# Side-chain choices in a minibinder for a DUF305 protein

The target, a DUF305 domain-containing protein from Actinomycetes (possibly one domain of it): MGGMSGMMSQEDMTALEEAQGTGAARLYLEQMTAHHEGAVDMARDEVADGQNSHAITLAEQIINDQEAEIAQMQQMLTDL

The starting minibinder: MSDLDEFSDIEDGVKKKSKKGRDKKYIVKIYEELIEVLKTMIVMSKAMVKKVKKKGDKKILKLALKQIKTLKPLIAFIQKELKKLKK

Backbone model:
């Protein structure tokens, strides 16, 4: 289901709730990574095209924080 | 610079930046979509906390709790900025 524009499908949520142990951790990390990447993409559009310095600063902070968390989650996935 | 900047300064006193008006609709869309992505991340994280808080992976619990703690005020801030843009 690749059509989720920032909304989790009921199937995805059910899968997360039904998963256990390492499977639940893997699914959570994969889904959170995808959503983090979506947020970064949106923030990059604001930095590239924005005219408001406060909005640009917010977008840059979002990019920095979300990319750090993506790296953390990818490492956690590797460690599973 | 150009013509756009000078034109937008004096158009009618209600619109200081005509280019900002075009960017405003696009920015509103971006903020609305971003808010929904962040809300989804909170929903996912709350479900994960419930799953692991008793006997789950402590690293996952810490991550999920951090998501909830940091994303709520971020959403609130973006919602305030969105209200300013829609006025």
């Amino acid at each position: 289901m690749g059509g989720m524009s920032g909304m989790m499908s009921q199937e995805d949520m059910t899968a997360l709730e039904e998963a256990q142990g390492t499977g639940a951790a893997r699914l959570y990390l994969e889904q959170m990574t995808a959503h983090h990447e979506g947020a970064v993409d949106m923030a990059r559009d604001e930095v590239a095209d924005g005219q408001n310095s406060h909005a640009i600063t917010l977008a840059e902070q979002i990019i920095n924080d979300q990319e750090a968390e993506i790296a953390q989650m990818q490492q956690m996935l590797t460690d599973l | 610079m150009s013509d756009l900047d000078e034109f937008s300064d004096i158009e009618d006193g209600v619109k200081k930046k005509s280019k900002k008006g075009r960017d405003k609709k696009y920015i509103v869309k971006i903020y609305e979509e971003l808010i929904e992505v962040l809300k989804t991340m909170i929903v996912m994280s709350k479900a994960m906390v419930k799953k692991v808080k008793k006997k789950g992976d402590k690293k996952i619990l810490k991550l999920a709790l951090k998501q909830i703690k940091t994303l709520k005020p971020l959403i609130a801030f973006i919602q305030k900025e969105l209200k300013k843009l829609k006025k």

The site is a largely helical surface, rich in methionine and edged by loops and acidic residues. Two binder helices lie across it. All structures and outcomes here are computed predictions, and none comes from an experiment. Each mutant is built on, and compared with, the template: the best design so far, initially the starting sequence.

## The patch around target Tyr28 and its rim

Y31M/I60K is predicted to impair binding severely. In the template, binder Tyr31 grazes target Glu46 and Ala55, while binder Ile60 rests against target Ala25, Leu29 and Met76. The mutant cannot be placed reliably on the target. Burying lysine's charge among nonpolar groups is a plausible cause, although the loss of tyrosine may contribute.

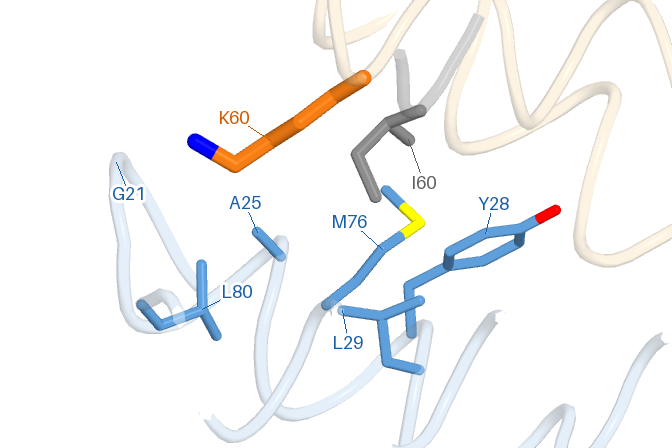
I60K near target Ala25, Leu29 and Met76, with the old side chain gray, the new one orange and target residues blue. Only one of the repeated predictions is pictured each time, with dashes for its possible hydrogen bonds; the description keeps to bonds found in a majority of the models.

E36S leaves computed binding about level. Binder Glu36 only brushes target Gly6 and Met7, and serine makes equally slight contact with target Ser5, so this loop seems to ask little of the position.

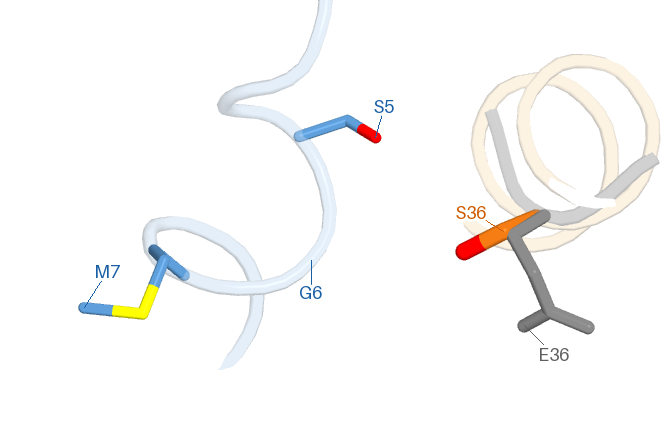
E36S beside target Ser5, Gly6 and Met7.

With S45F, computed binding goes down sharply. Binder Ser45 hydrogen-bonds to target Tyr28; phenylalanine cannot, though it reaches further, to target Met32 and His36. Binder Tyr26 and Ile30 lose contacts far along helix 1, suggesting that the bulky ring pushes the helix out of position.

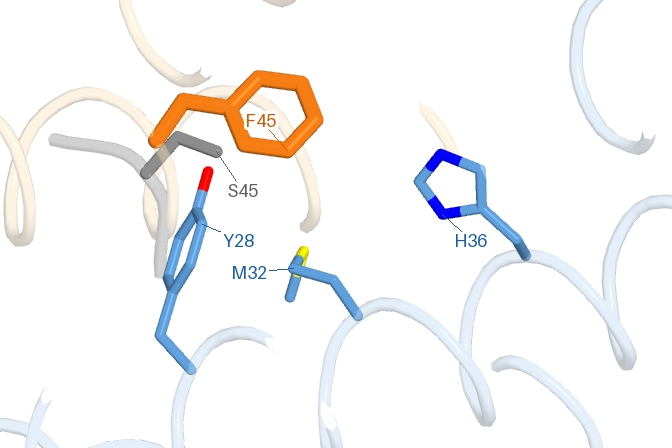
S45F with target Tyr28, Met32 and His36.

T40S makes no clear difference in silico. Binder Thr40 hydrogen-bonds to the backbone of target Gly6 and lies against target Met8 and His35. Serine keeps only a light touch on that histidine, so these contacts appear dispensable.

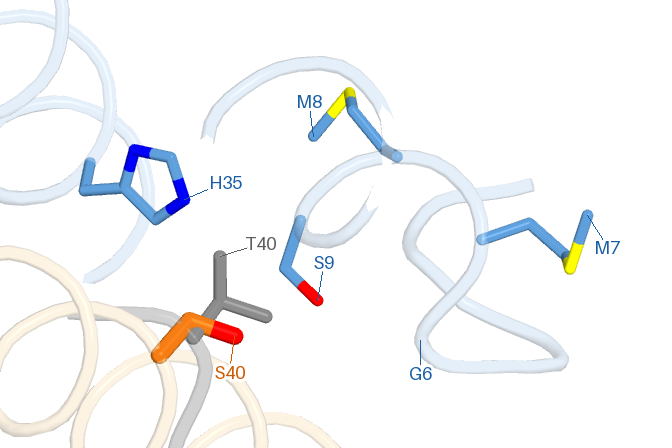
T40S near target Gly6, Met8 and His35.

Q67K is about as likely to bind as the template, by the model. On helix 2, binder Gln67 contacts target Met32 and hydrogen-bonds to target Glu69. Lysine forms a salt bridge with that glutamate and adds a hydrogen bond to target His36. The cost of stripping water from a charge may cancel the benefit.

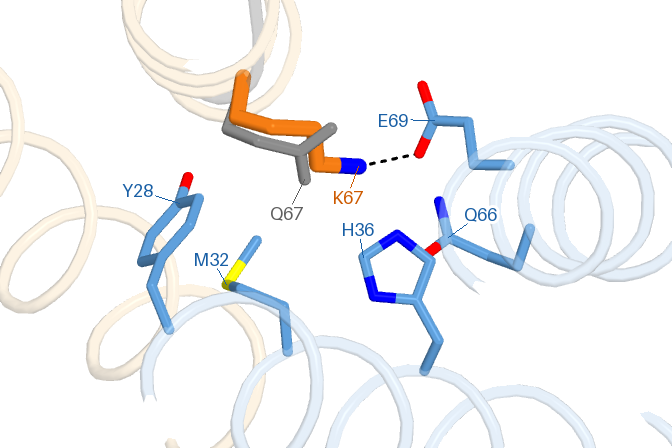
Q67K among target Met32, His36 and Glu69.

M48Y brings neither a predicted gain nor a loss. Binder Met48 covers target Ala24 and Tyr28, and tyrosine extends this to target Ala25. There seems to be room for a ring near this end of helix 1.

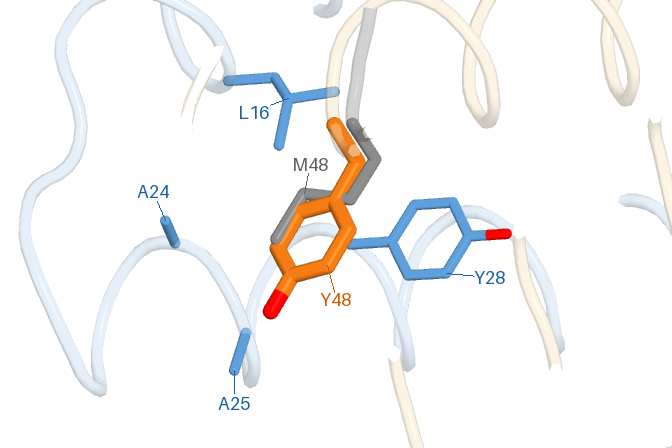
M48Y over target Ala24, Ala25 and Tyr28.

I60A underperforms in silico. Alanine still reaches target Ala25 but gives up the isoleucine's contacts with target Leu29 and Met76. This single mutation suggests that binder position 60 needs enough nonpolar bulk to fill the patch.

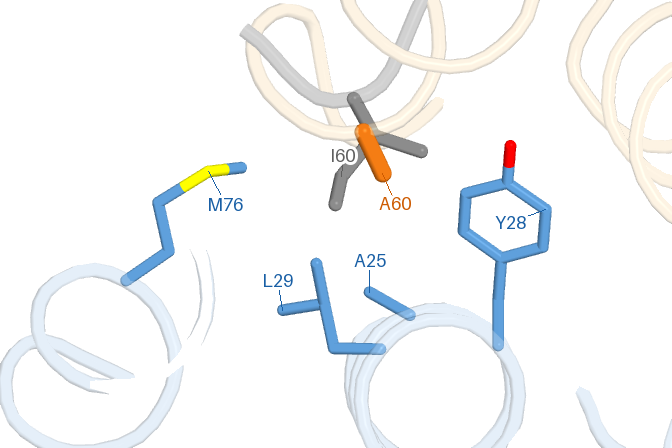
I60A facing target Ala25, Leu29 and Met76.

## The methionine-rich center and its flanks

Y26W/A64L gives a large predicted loss. Binder Tyr26 hydrogen-bonds to target Asp45, whereas tryptophan only skims the acidic residues there. On helix 2, binder Leu64 presses on target Tyr28, which alanine hardly reached. Either the missing hydroxyl or crowding by leucine could be responsible.

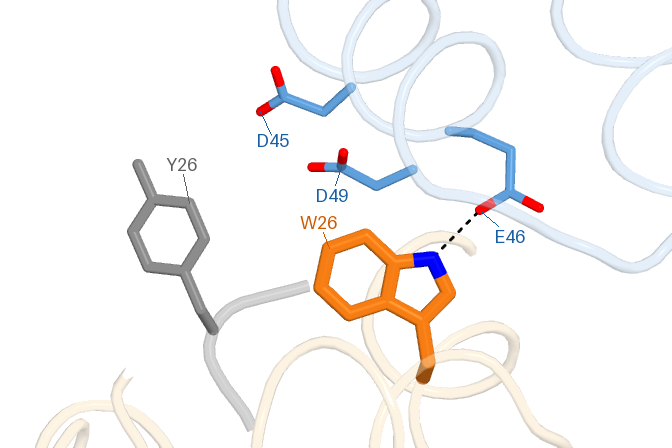
Y26W near target Asp45, Glu46 and Asp49, with the old binder superimposed on the new pose.

M41Y/I60L is far less likely to bind, by the model. Binder Tyr41 keeps methionine's contacts with target Met32, His35 and His36 and adds hydrogen bonds, including to target His36 and Gln66. Binder Leu60 retains isoleucine's partners and gains target Tyr28. These local contacts do not explain the result, though binder Ile30 and Leu74 lose their hold elsewhere, perhaps because the new shapes fit poorly.

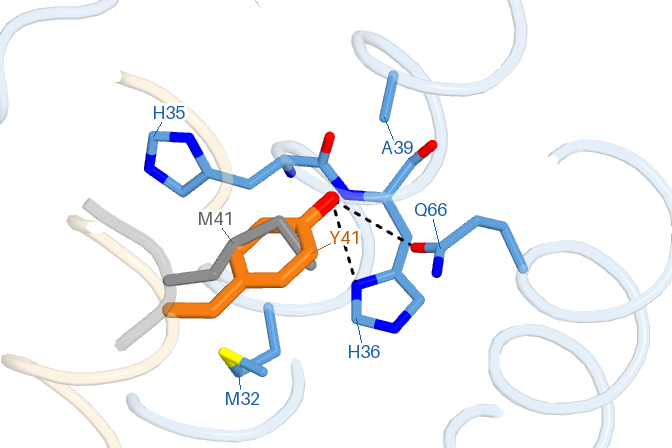
M41Y among target Met32, His35, His36 and Gln66.

For E36D/K66R, computed binding holds steady. Binder Asp36 loses glutamate's faint contact with the target loop. Binder Arg66 preserves lysine's salt bridge to target Glu69 and adds a hydrogen bond to target Gln72. Both mutations conserve charge, which may be why little changes.

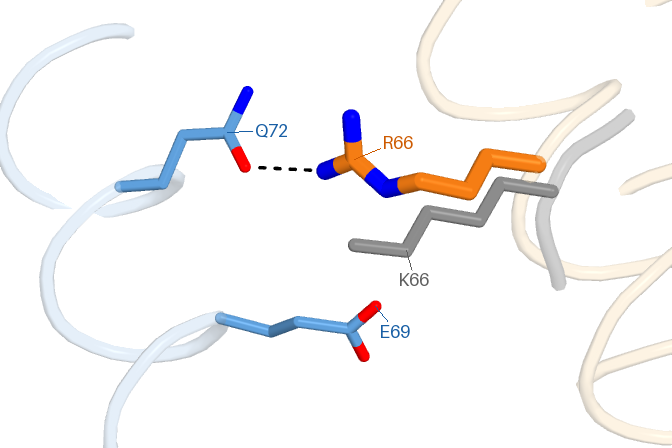
K66R beside target Glu69 and Gln72.

T40I performs on a par with the template in silico. Isoleucine stays against target His35 but loses threonine's contact with target Met8 and its hydrogen bond to target Gly6. Binder position 40 thus appears to tolerate both polar and nonpolar side chains.

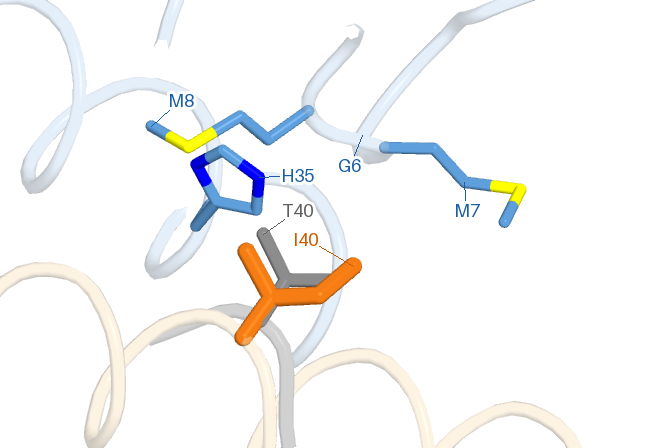
T40I near target Gly6, Met8 and His35.

M41Q/M44L is predicted to improve binding and becomes the template. Binder Gln41 keeps methionine's partners while hydrogen-bonding to target Gln66 and the backbone of target His35. Binder Leu44 still meets target Met8, Gln31 and Met32, but trades target His35 for Tyr28. A slim amide may suit the polar histidine region, and leucine has less flexibility to lose on binding than methionine. Their contributions cannot be separated here.

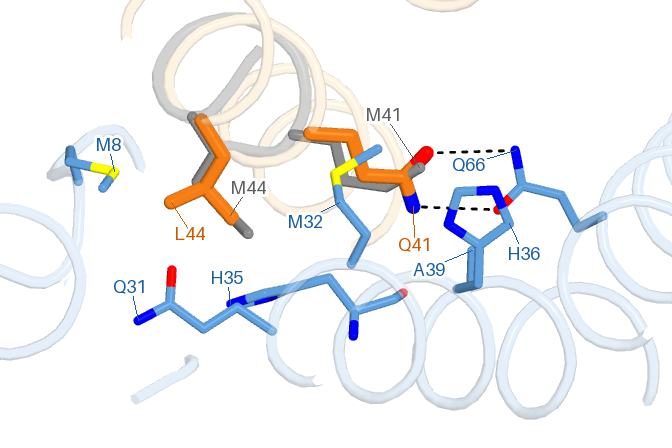
M41Q/M44L against target Met8, Gln31, Met32, His35, His36 and Gln66.

## The acidic edges and neighboring packing sites

Computed binding goes down steeply with I30T/Q67R. Binder Thr30 settles against target Met42, which isoleucine only brushes in this template. Binder Arg67 retains contact with target Met32 and replaces glutamine's hydrogen bond with salt bridges to target Asp65 and Glu69. The contacts offer no clear explanation, and since lysine was tolerated at 67 in the earlier template, positive charge alone is an unlikely cause.

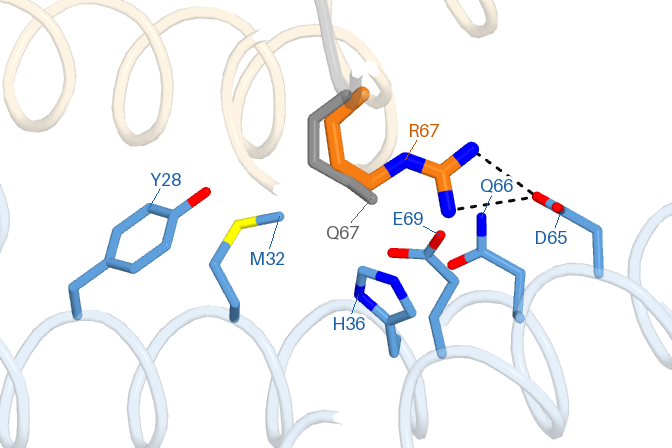
Q67R near target Met32, Asp65 and Glu69.

K66H has little predicted effect. In this template binder Lys66 is only loosely in touch with target Glu69, as is histidine, so there is probably little to lose.

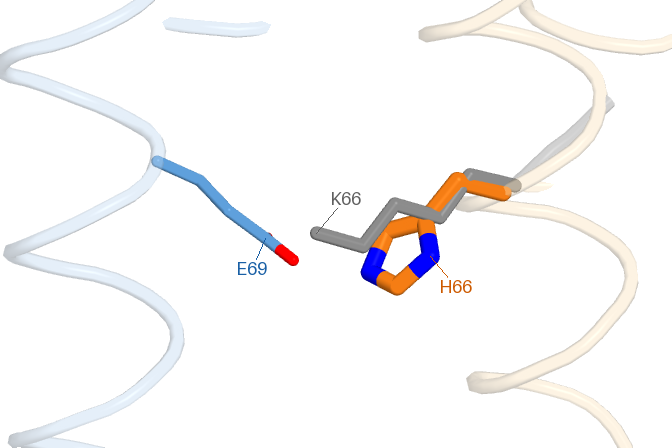
K66H beside target Glu69.

L63E is predicted to impair binding. Binder Leu63 nestles against target Tyr28, Met73 and Met76. Glutamate keeps only the last of these and, despite a hydrogen bond to target Gln72, brings its negative charge close to target Glu69. Lost packing and repulsion probably both count.

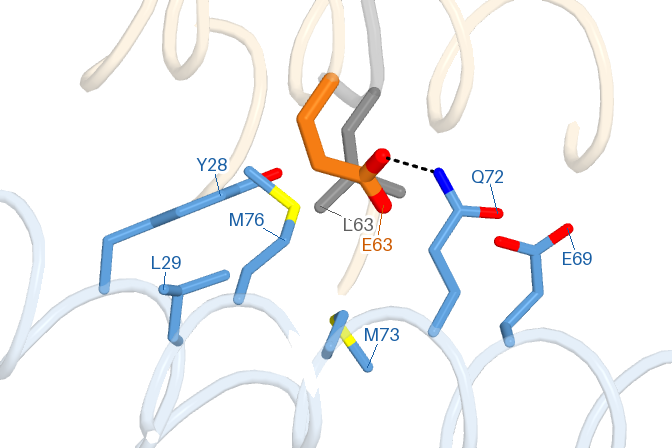
L63E among target Tyr28, Glu69, Gln72, Met73 and Met76.

I27T outperforms the template in silico and replaces it. Early in helix 1, binder Ile27 scarcely reaches target Glu46, whereas threonine sits against it and forms a hydrogen bond. Neighboring binder Tyr26 also gains hydrogen bonds to target Asp49 and the backbone of target Asp45. A small hydroxyl donor seems to suit this acidic edge better than a hydrocarbon.

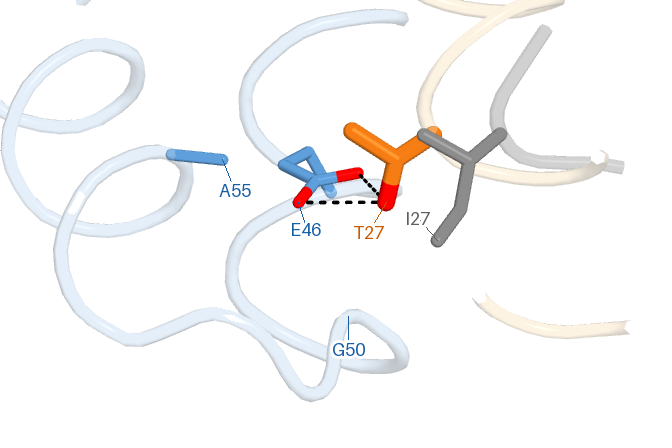
I27T near target Glu46, Gly50 and Ala55.

S45T/I78H produces a predicted loss. Binder Thr45 keeps serine's hydrogen bond to target Tyr28 but not its packing. Binder His78 contacts target Leu58 and hydrogen-bonds to target Gln61, where isoleucine had little contact. Meanwhile, binder Thr27 loses its hydrogen bond to target Glu46. Either mutation may have shifted the binder enough to loosen that edge.

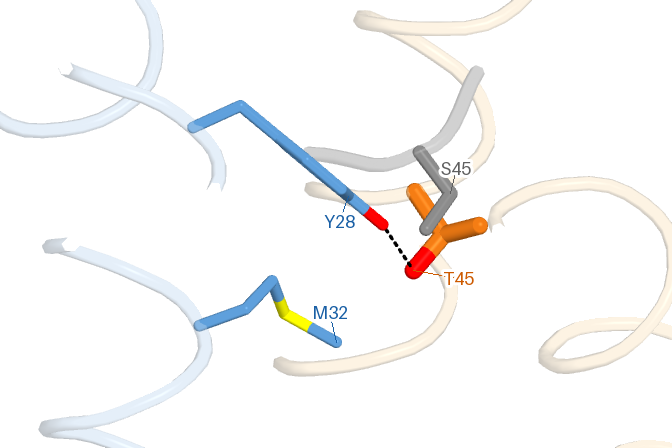
S45T beside target Tyr28 and Met32.

L44M/K59R is less likely to bind, by the model. Restoring binder Met44 exchanges target Tyr28 for His35 again, and binder Ala47 loses contact with target Met13. Binder Arg59, like lysine, stays at the fringe near target Met76. This is consistent with a preference for leucine at 44, though an effect of the arginine cannot be excluded.

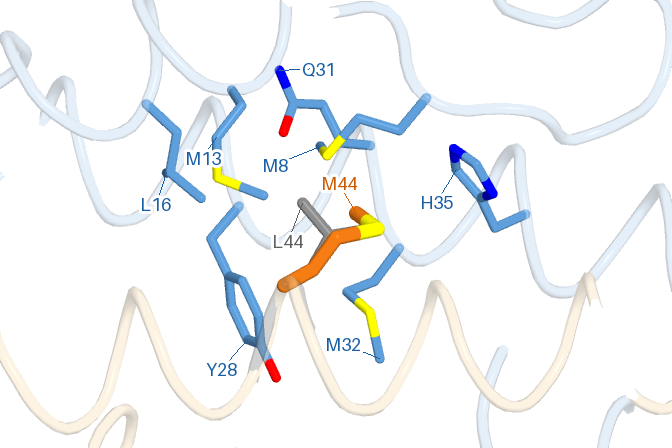
L44M among target Met8, Tyr28, Gln31, Met32 and His35.

## What the target asks of a binder

The best design carries I27T/M41Q/M44L. It is far more likely to bind than the starting design, by the model, and its interface is predicted with confidence.

Its sequence: MSDLDEFSDIEDGVKKKSKKGRDKKYTVKIYEELIEVLKTQIVLSKAMVKKVKKKGDKKILKLALKQIKTLKPLIAFIQKELKKLKK

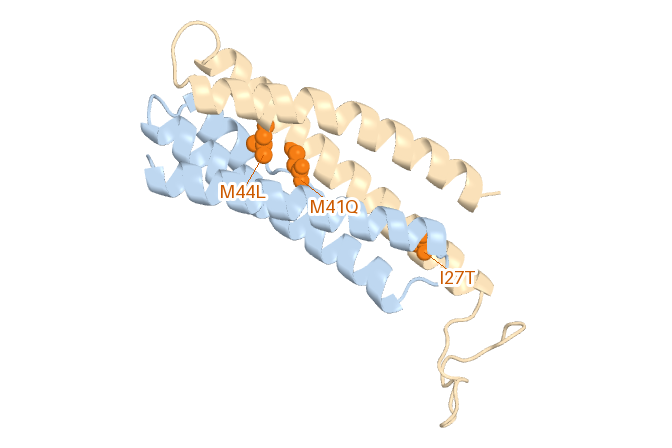
The final complex, with the target pale blue, the binder pale orange and side chains that differ from the start as orange spheres.

The predictions favor a nonpolar core around target Tyr28, Leu29, Met32, Met73 and Met76, covered by binder Leu44, Met48, Ile60 and Leu63. Binder position 45 does best with a small serine that hydrogen-bonds to target Tyr28. Binder Gln41, supported only in combination with Leu44, supplies an amide for target Gln66 and the backbone of target His35.

At the acidic edge, the predictions favor hydroxyl donors: binder Thr27 for target Glu46, with binder Tyr26 beside it engaging target Asp45 and Asp49. Binder positions 36, 40 and 66 accept the alternatives tried, and 48 accepts tyrosine.

The changes to avoid are a bulky ring at binder position 45, a side chain as small as alanine at 60, and an acid at 63. Lysine at 60 and large rings at 26 or 41 are also suspect, though each was tried only alongside another mutation. Extra salt bridges around target Glu69 bring no predicted gain in these mutants; close fit in the core appears to matter more.